Researcher: The target is an FMN-binding negative transcriptional regulator from Pseudomonadota: MYIPKHFQDNDQQSLFNTIQQIQTANLVTQHPSGLIATYLPLYLEQAEGAQGTLYGHIAKANTQWQQPLTTTEALAIFTGPDGYITPSWYPTKKIHHKEVPTWNYIAVHTYGTIEFIEEPNTLLDIVTKLTNANEENRQQPWQVSDAPQEYIQAMLKAIIGVKITINKIEGKRKLSQNKTPENQQGVIQGLTNSEKATDKQLAALMQNKP

The starting minibinder is: MMSASDRERWEELKRQVASLANKIIDILRRSGGKLYAVLSKFVLQAVIDNLDVFTIEDLEILVKYMKIALKRLEDLQ

Modelled complex:
Amino acid sequence: MYIPKHFQDNDQQSLFNTIQQIQTANLVTQHPSGLIATYLPLYLEQAEGAQGTLYGHIAKANTQWQQPLTTTEALAIFTGPDGYITPSWYPTKKIHHKEVPTWNYIAVHTYGTIEFIEEPNTLLDIVTKLTNANEENRQQPWQVSDAPQEYIQAMLKAIIGVKITINKIEGKRKLSQNKTPENQQGVIQGLTNSEKATDKQLAALMQNKP
Amino acid sequence: MMSASDRERWEELKRQVASLANKIIDILRRSGGKLYAVLSKFVLQAVIDNLDVFTIEDLEILVKYMKIALKRLEDLQ
């Protein structure tokens, strides 16, 4: 990923928080037939490995696990909120005449070693991790243990587990950091007043530094 | 080996599982439970995409508990 210095996120905890906030990724693997991508939730286990481990599952019919890999390196692309930034939000546009439209966004790329998992007990652990992580923020959380065991075992027949041991993380936070404080405030105000939820998310990210 | 009547029941149960899973997915999308829905939606979609891996016994289990889950979700609306 091309990351200008102003927009680089070098802090491991910030990168982990961003992965956990976005939660879903496009997982890219390389095969003799070419690249295959799957959109899926990935759970980050921060304490496993030097740079964390990602867990997920895919459908058993998905060709991504059925075809041999040319390399075990996998790319997971976590795409955060994005929004158009109009020059009309910059208080200084009258002075410069050179402000141009752009996009603000956040993204994280992880490169890691992928394993596909068929073993039922390990697969249950993965599903449990994903379920528990997603249910913690609900008023009445549903847990994997609440479902009858025979139902869980039947559903597991339709999925394959994914484990990615992270080797490298790259993060980009393009949030107008290269602009003056008054222009950044103009962008924050414009995004906050938008009816688009993703624009409001960007405004919140600009107000709350990593 | 599966008899003709067992094959007909197997096909019917697969249709029922797909129907129940799609109804549950639809409720989860509308409820705004993004985190919860994404996990359940992805598993339910995998079930729909892989119906042929299930035995008649598996499908009967899935139908039974998907009806219960659907009712719980409808009660939370």

Modeller: All structures and binding effects discussed here are computed, and none is measured.

Researcher: True or false: the binder mutation R72N strengthens binding.

Modeller: False; predicted binding is essentially unchanged. Arg72, in helix 3, only grazes the target's Trp142, and asparagine finds no lasting contact, so there seems little to lose.

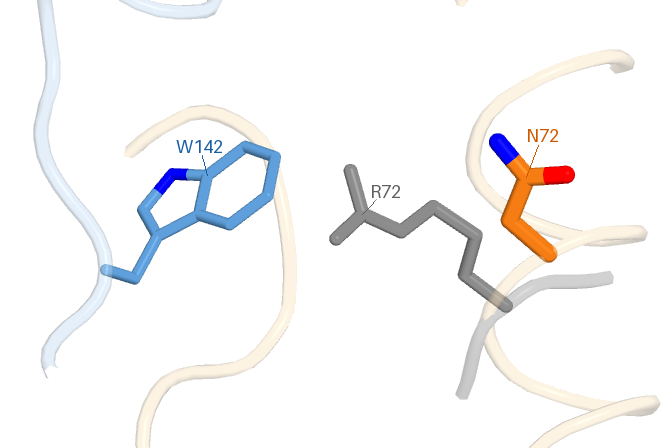
R72N beside target Trp142, with the old side chain gray, the new one orange and target residues blue. Only one of the repeated predictions is pictured each time, with dashes for its possible hydrogen bonds; a bond that most other predictions lack is treated as absent in the text.

Researcher: What's the verdict on Y65L?

Modeller: Unfavourable, with far weaker predicted binding. Tyr65, in helix 3, rests against the target's Pro148, Glu150 and Tyr151 and hydrogen-bonds to Glu150. Leucine has no hydroxyl and loses Glu150 entirely, which probably outweighs the contacts gained elsewhere.

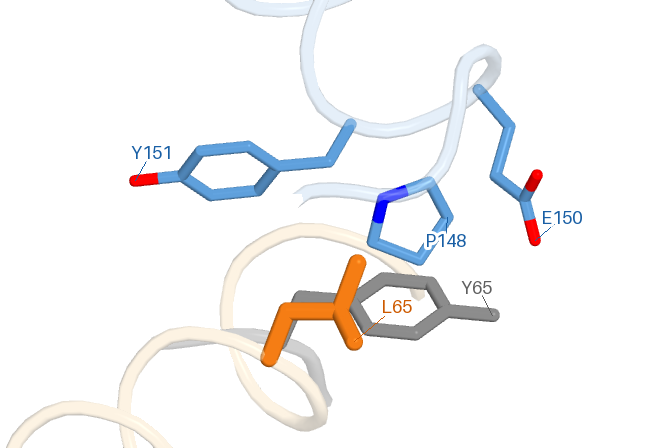
Y65L with target Pro148, Glu150 and Tyr151.

Researcher: Which direction does binding move with N50S?

Modeller: Upward in the prediction, making this the best design so far. Asn50, in helix 2, hydrogen-bonds to the backbone of target Ala61, whereas serine bonds to the backbones of both Lys60 and Ala61. Its shorter side chain may fit that loop better.

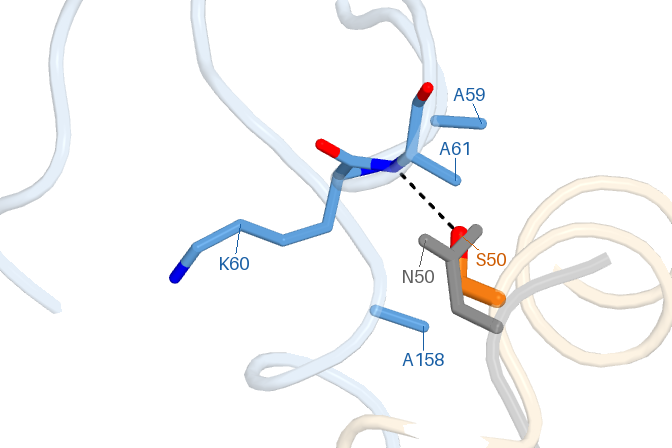
N50S with target Ala59, Lys60, Ala61 and Ala158.

Researcher: Does D49L+Y65V+R72Y gain or lose affinity against the N50S design?

Modeller: It loses predicted affinity. Leu49 settles against target Ala59, and Tyr72 meets target Pro141 where arginine met Trp142. Val65 loses the hydrogen bond to target Glu150, a plausible cause, though the three effects aren't separated.

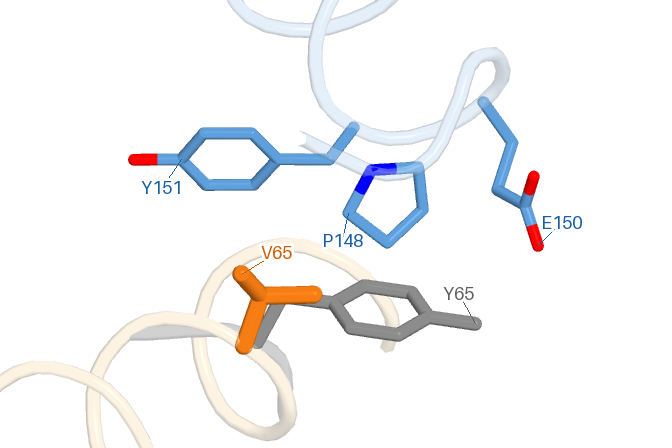
Y65V with target Pro148, Glu150 and Tyr151.

Researcher: What does F54E do to the strength of the complex?

Modeller: It is predicted to weaken it greatly. Phe54, in a binder loop, lies against target Ala158. The mutant can't be placed reliably, so its contacts are unknown, but a charge may be poorly tolerated at this nonpolar spot.

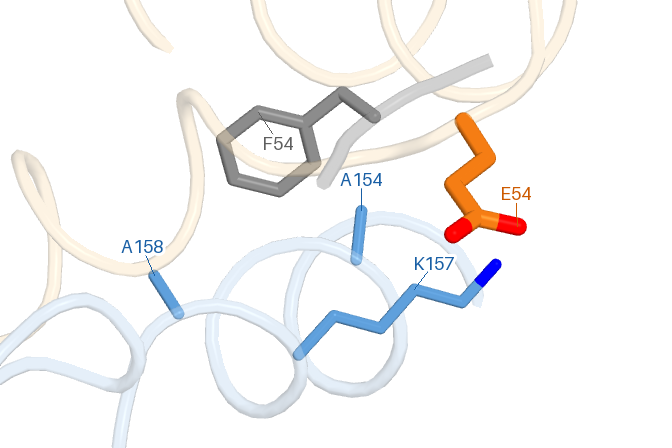
F54E laid onto the earlier design's pose, with target Ala154, Lys157 and Ala158.

Researcher: K34R: keep or toss, binding-wise?

Modeller: Either, as modelled binding is unaffected; lysine stays. This loop residue just brushes target Glu135, and arginine keeps the charge without finding a steady partner.

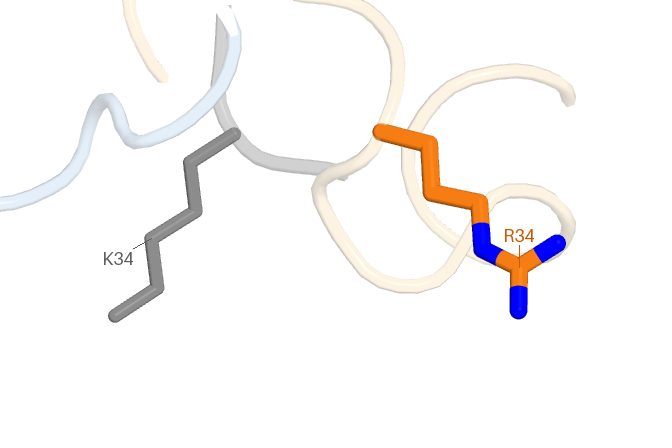
K34R, with the old binder laid onto the new pose and no target residue near enough to draw.

Researcher: True or false: Y65K strengthens binding.

Modeller: False; computed binding gets weaker. Lysine still touches target Pro148 and Tyr151 but, despite its positive charge, doesn't engage Glu150. Leucine and valine lose that partner too, suggesting that tyrosine's ring and hydroxyl matter.

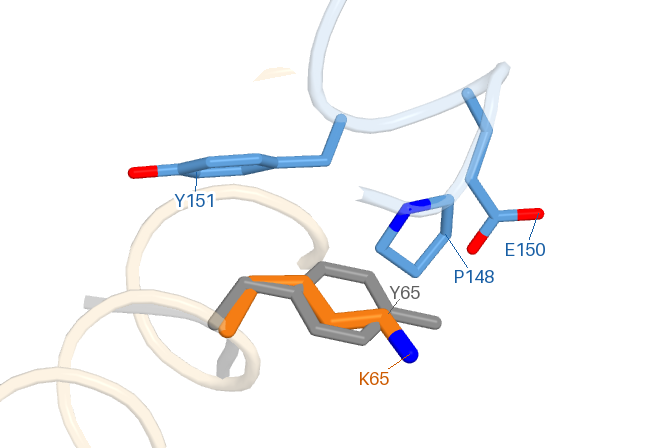
Y65K with target Pro148, Glu150 and Tyr151.

Researcher: What's the verdict on F42Y?

Modeller: Neutral, with predicted binding unchanged. Either ring at this helix 2 position sits against target Pro41, and the added hydroxyl picks up no hydrogen bond to the target.

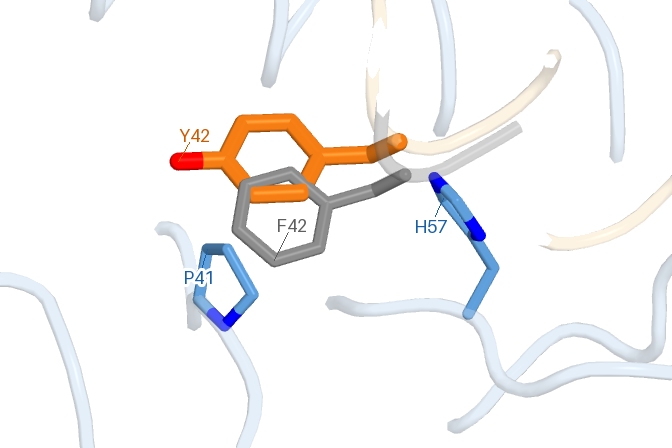
F42Y with target Pro41 and His57.

Researcher: Which way does binding move with A69E?

Modeller: Upward, as modelled, so A69E joins N50S in the best design so far. Ala69, in helix 3, has no stable contact, while the longer glutamate hydrogen-bonds to target Tyr151. The binder also shifts, bringing its Gly33, Val38 and Leu39 to target Arg138, Ala147 and Val127 while shedding some other contacts. The gain may therefore involve more than one bond.

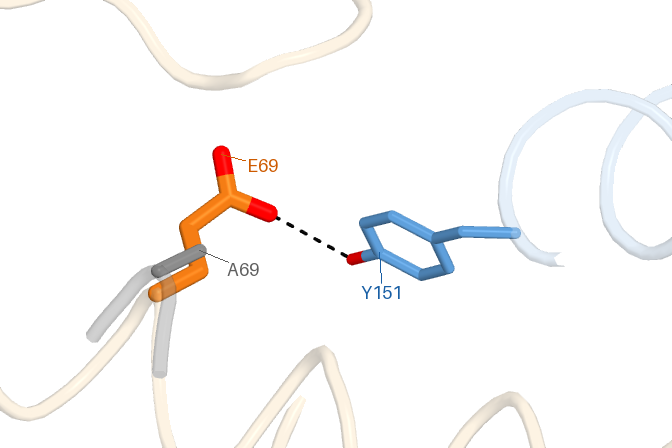
A69E with target Tyr151.

Researcher: Does D49E gain or lose affinity against that design?

Modeller: Neither; predicted affinity is conserved. Both acids, on helix 2, only skim target Ala59 and Ala61, so the extra length appears to add nothing.

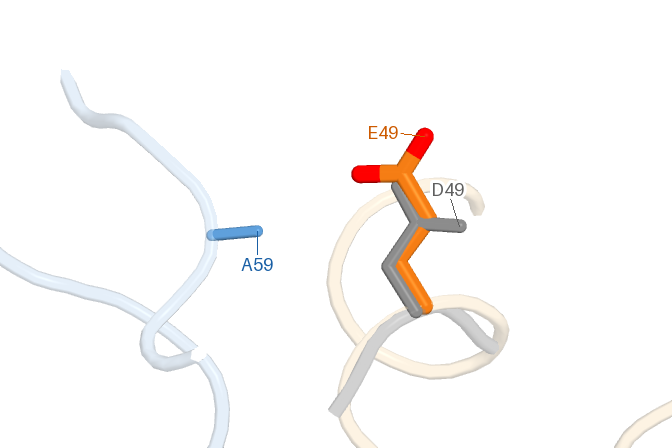
D49E with target Ala59.

Researcher: What does V38W do to the strength of the complex?

Modeller: Nothing notable in the prediction. The binder's loop residue Val38 touches target Trp142, Ala147 and Tyr151. Tryptophan adds Pro148, and the binder's Val43 and Leu44 reach target Met155. The contacts don't explain why this extra packing brings no benefit.

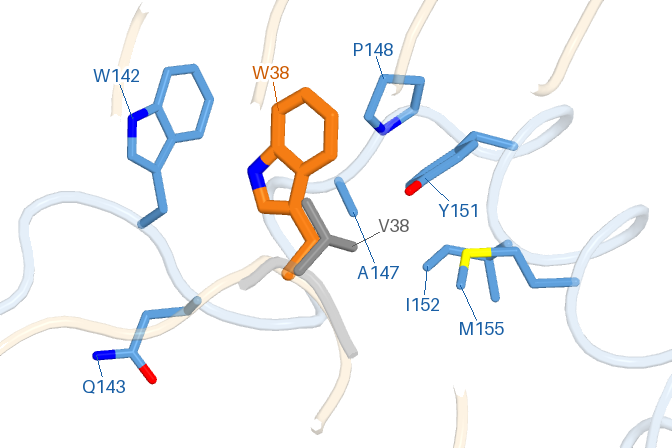
V38W with target residues including Trp142, Ala147, Pro148 and Tyr151.

Researcher: Y36R+F42D+D49E: keep or toss?

Modeller: Keep; predicted binding improves, and all three enter the best design so far. In the binder's loop, Tyr36 hydrogen-bonds to target Arg138 and the Asn134 backbone. Arg36 instead bonds to target Asn132 and the Glu135 backbone, as suits a long side chain rich in donors. The backbones of binder Lys34 and Arg36 also pair with that of target Gln139.

Asp42 gives up most of phenylalanine's contact with target Pro41, and Glu49 stays marginal. Since D49E alone is neutral, the loop's new bonds are a tempting explanation, but no mutant isolates Y36R or F42D.

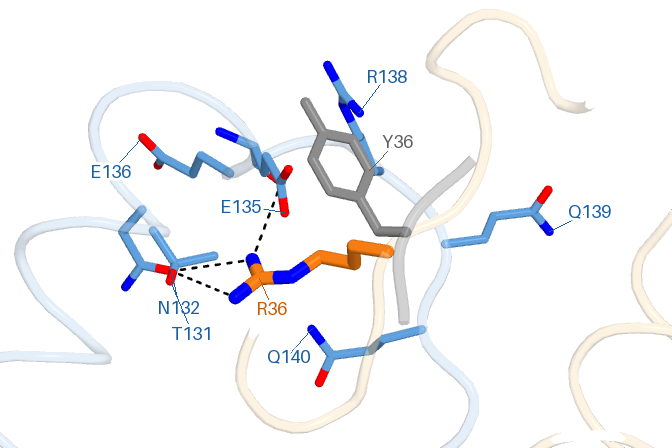
Y36R with target residues including Asn132, Glu135, Arg138 and Gln139.

Researcher: True or false: A4E+A18R+A46S strengthens binding.

Modeller: False; expected binding is about the same. Positions 4 and 18, in helix 1, have no persistent target contact before or after. In helix 2, Ser46 keeps alanine's contact with target Ala59 but loses Ala158, with no evident net cost.

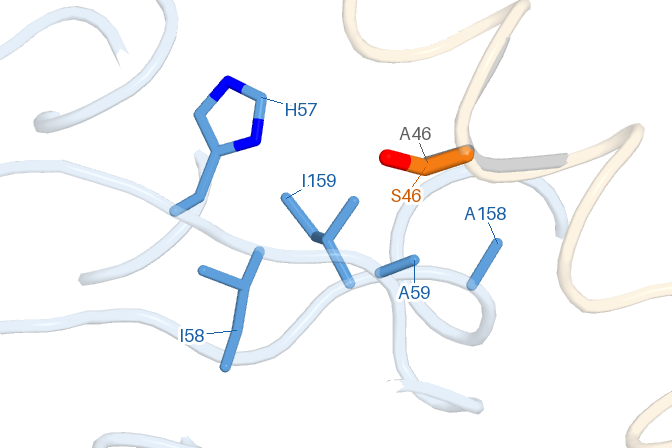
A46S with target residues including Ala59 and Ala158.

Researcher: What's the verdict on L39F+F54L+L76A?

Modeller: Unfavourable, with weaker predicted binding. Phe39 adds target Tyr151 to leucine's partners but loses a backbone hydrogen bond to Thr131. Nearby, binder Lys34 and Arg36 lose bonds to target Gln139 and Glu135, respectively. Leu54 keeps target Ala158 and adds Lys157, while Ala76, in helix 3, lets go of Gln139. The bulkier ring may disturb the binder's loop, but any of the three could contribute.

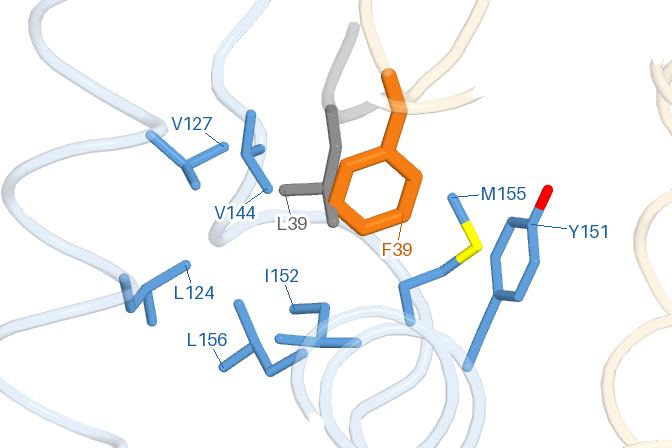
L39F with target residues including Val127, Tyr151, Ile152 and Met155.

Researcher: Which direction does binding move with L35Y?

Modeller: Nowhere; the prediction stays flat. Leucine and tyrosine both lean on target Gln139 from the binder's loop, and the ring finds no additional partner.

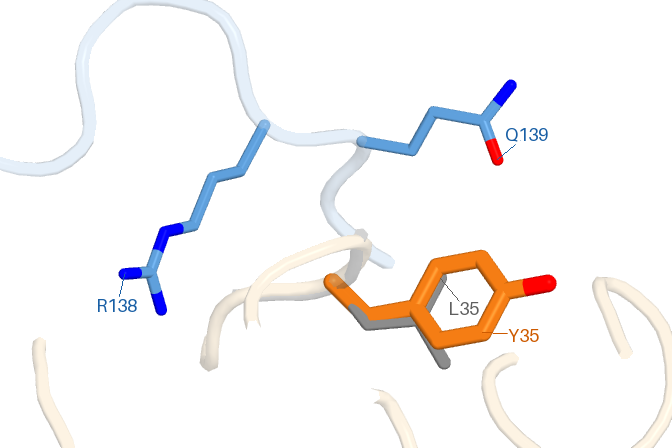
L35Y with target Arg138 and Gln139.

Researcher: Does V43L+R72A+L73F gain or lose affinity against the best design so far?

Modeller: It loses computed affinity. Leu43, in helix 2, adds target His57 and Ile159 to Val127 and Met155, and Phe73 meets target Pro141 as leucine does. Ala72 loses arginine's hydrogen bond to the Pro141 backbone and its contact with Trp142, and binder Arg36 loses its bond to target Asn132. Arg72 is more engaged here than in the starting design, so it may now matter more, though its effect isn't isolated.

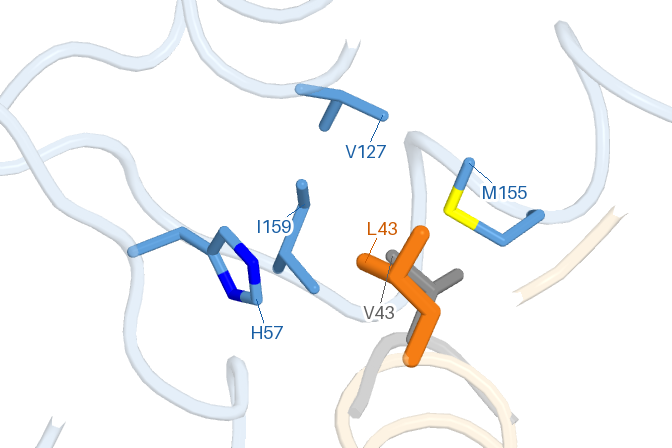
V43L with target His57, Val127, Met155 and Ile159.

Researcher: What does F54Y do to the strength of the complex?

Modeller: Nothing notable is predicted. Tyrosine trades phenylalanine's contact with target Ala158 for contact with Ala154 and a hydrogen bond to its backbone, apparently an even exchange.

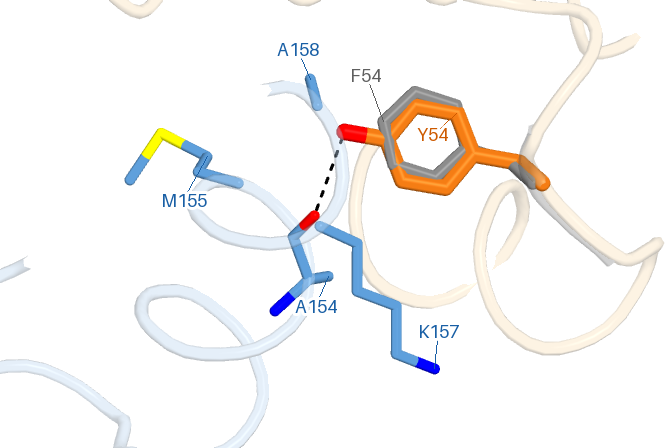
F54Y with target Ala154, Met155, Lys157 and Ala158.

Researcher: Which design is best overall?

Modeller: N50S+A69E+Y36R+F42D+D49E, which has a confidently modelled interface and far better predicted binding than the start: MMSASDRERWEELKRQVASLANKIIDILRRSGGKLRAVLSKDVLQAVIESLDVFTIEDLEILVKYMKIELKRLEDLQ

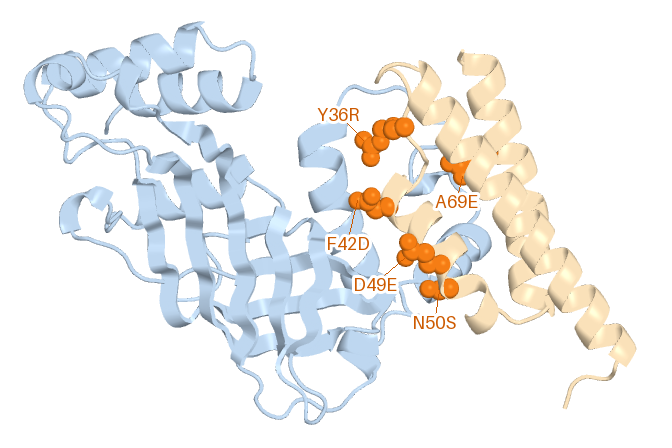
The final complex, with the target pale blue, the binder pale orange and side chains that differ from the start as orange spheres.

Researcher: What does this target want from a binder?

Modeller: The predictions favour well-placed hydrogen bonds around a nonpolar patch. On the binder, that means a small serine at 50 for the target's Lys60 and Ala61 backbone, tyrosine at 65 for Glu150, and glutamate at 69 for Tyr151. Arginines at binder positions 36 and 72 bond to the target between Asn132 and Pro141, though their support comes from combined mutations. The binder's hydrophobic Leu39, Val43, Val47 and Leu62 gather around target Met155, and either phenylalanine or tyrosine serves at 54.

The predictions argue against glutamate at 54, leucine or lysine at 65 and, more tentatively, combinations that add bulk while sacrificing hydrogen bonds. The swaps made singly at binder positions 34, 35, 38, 42 and 49 bring no predicted gain, even when they add contacts.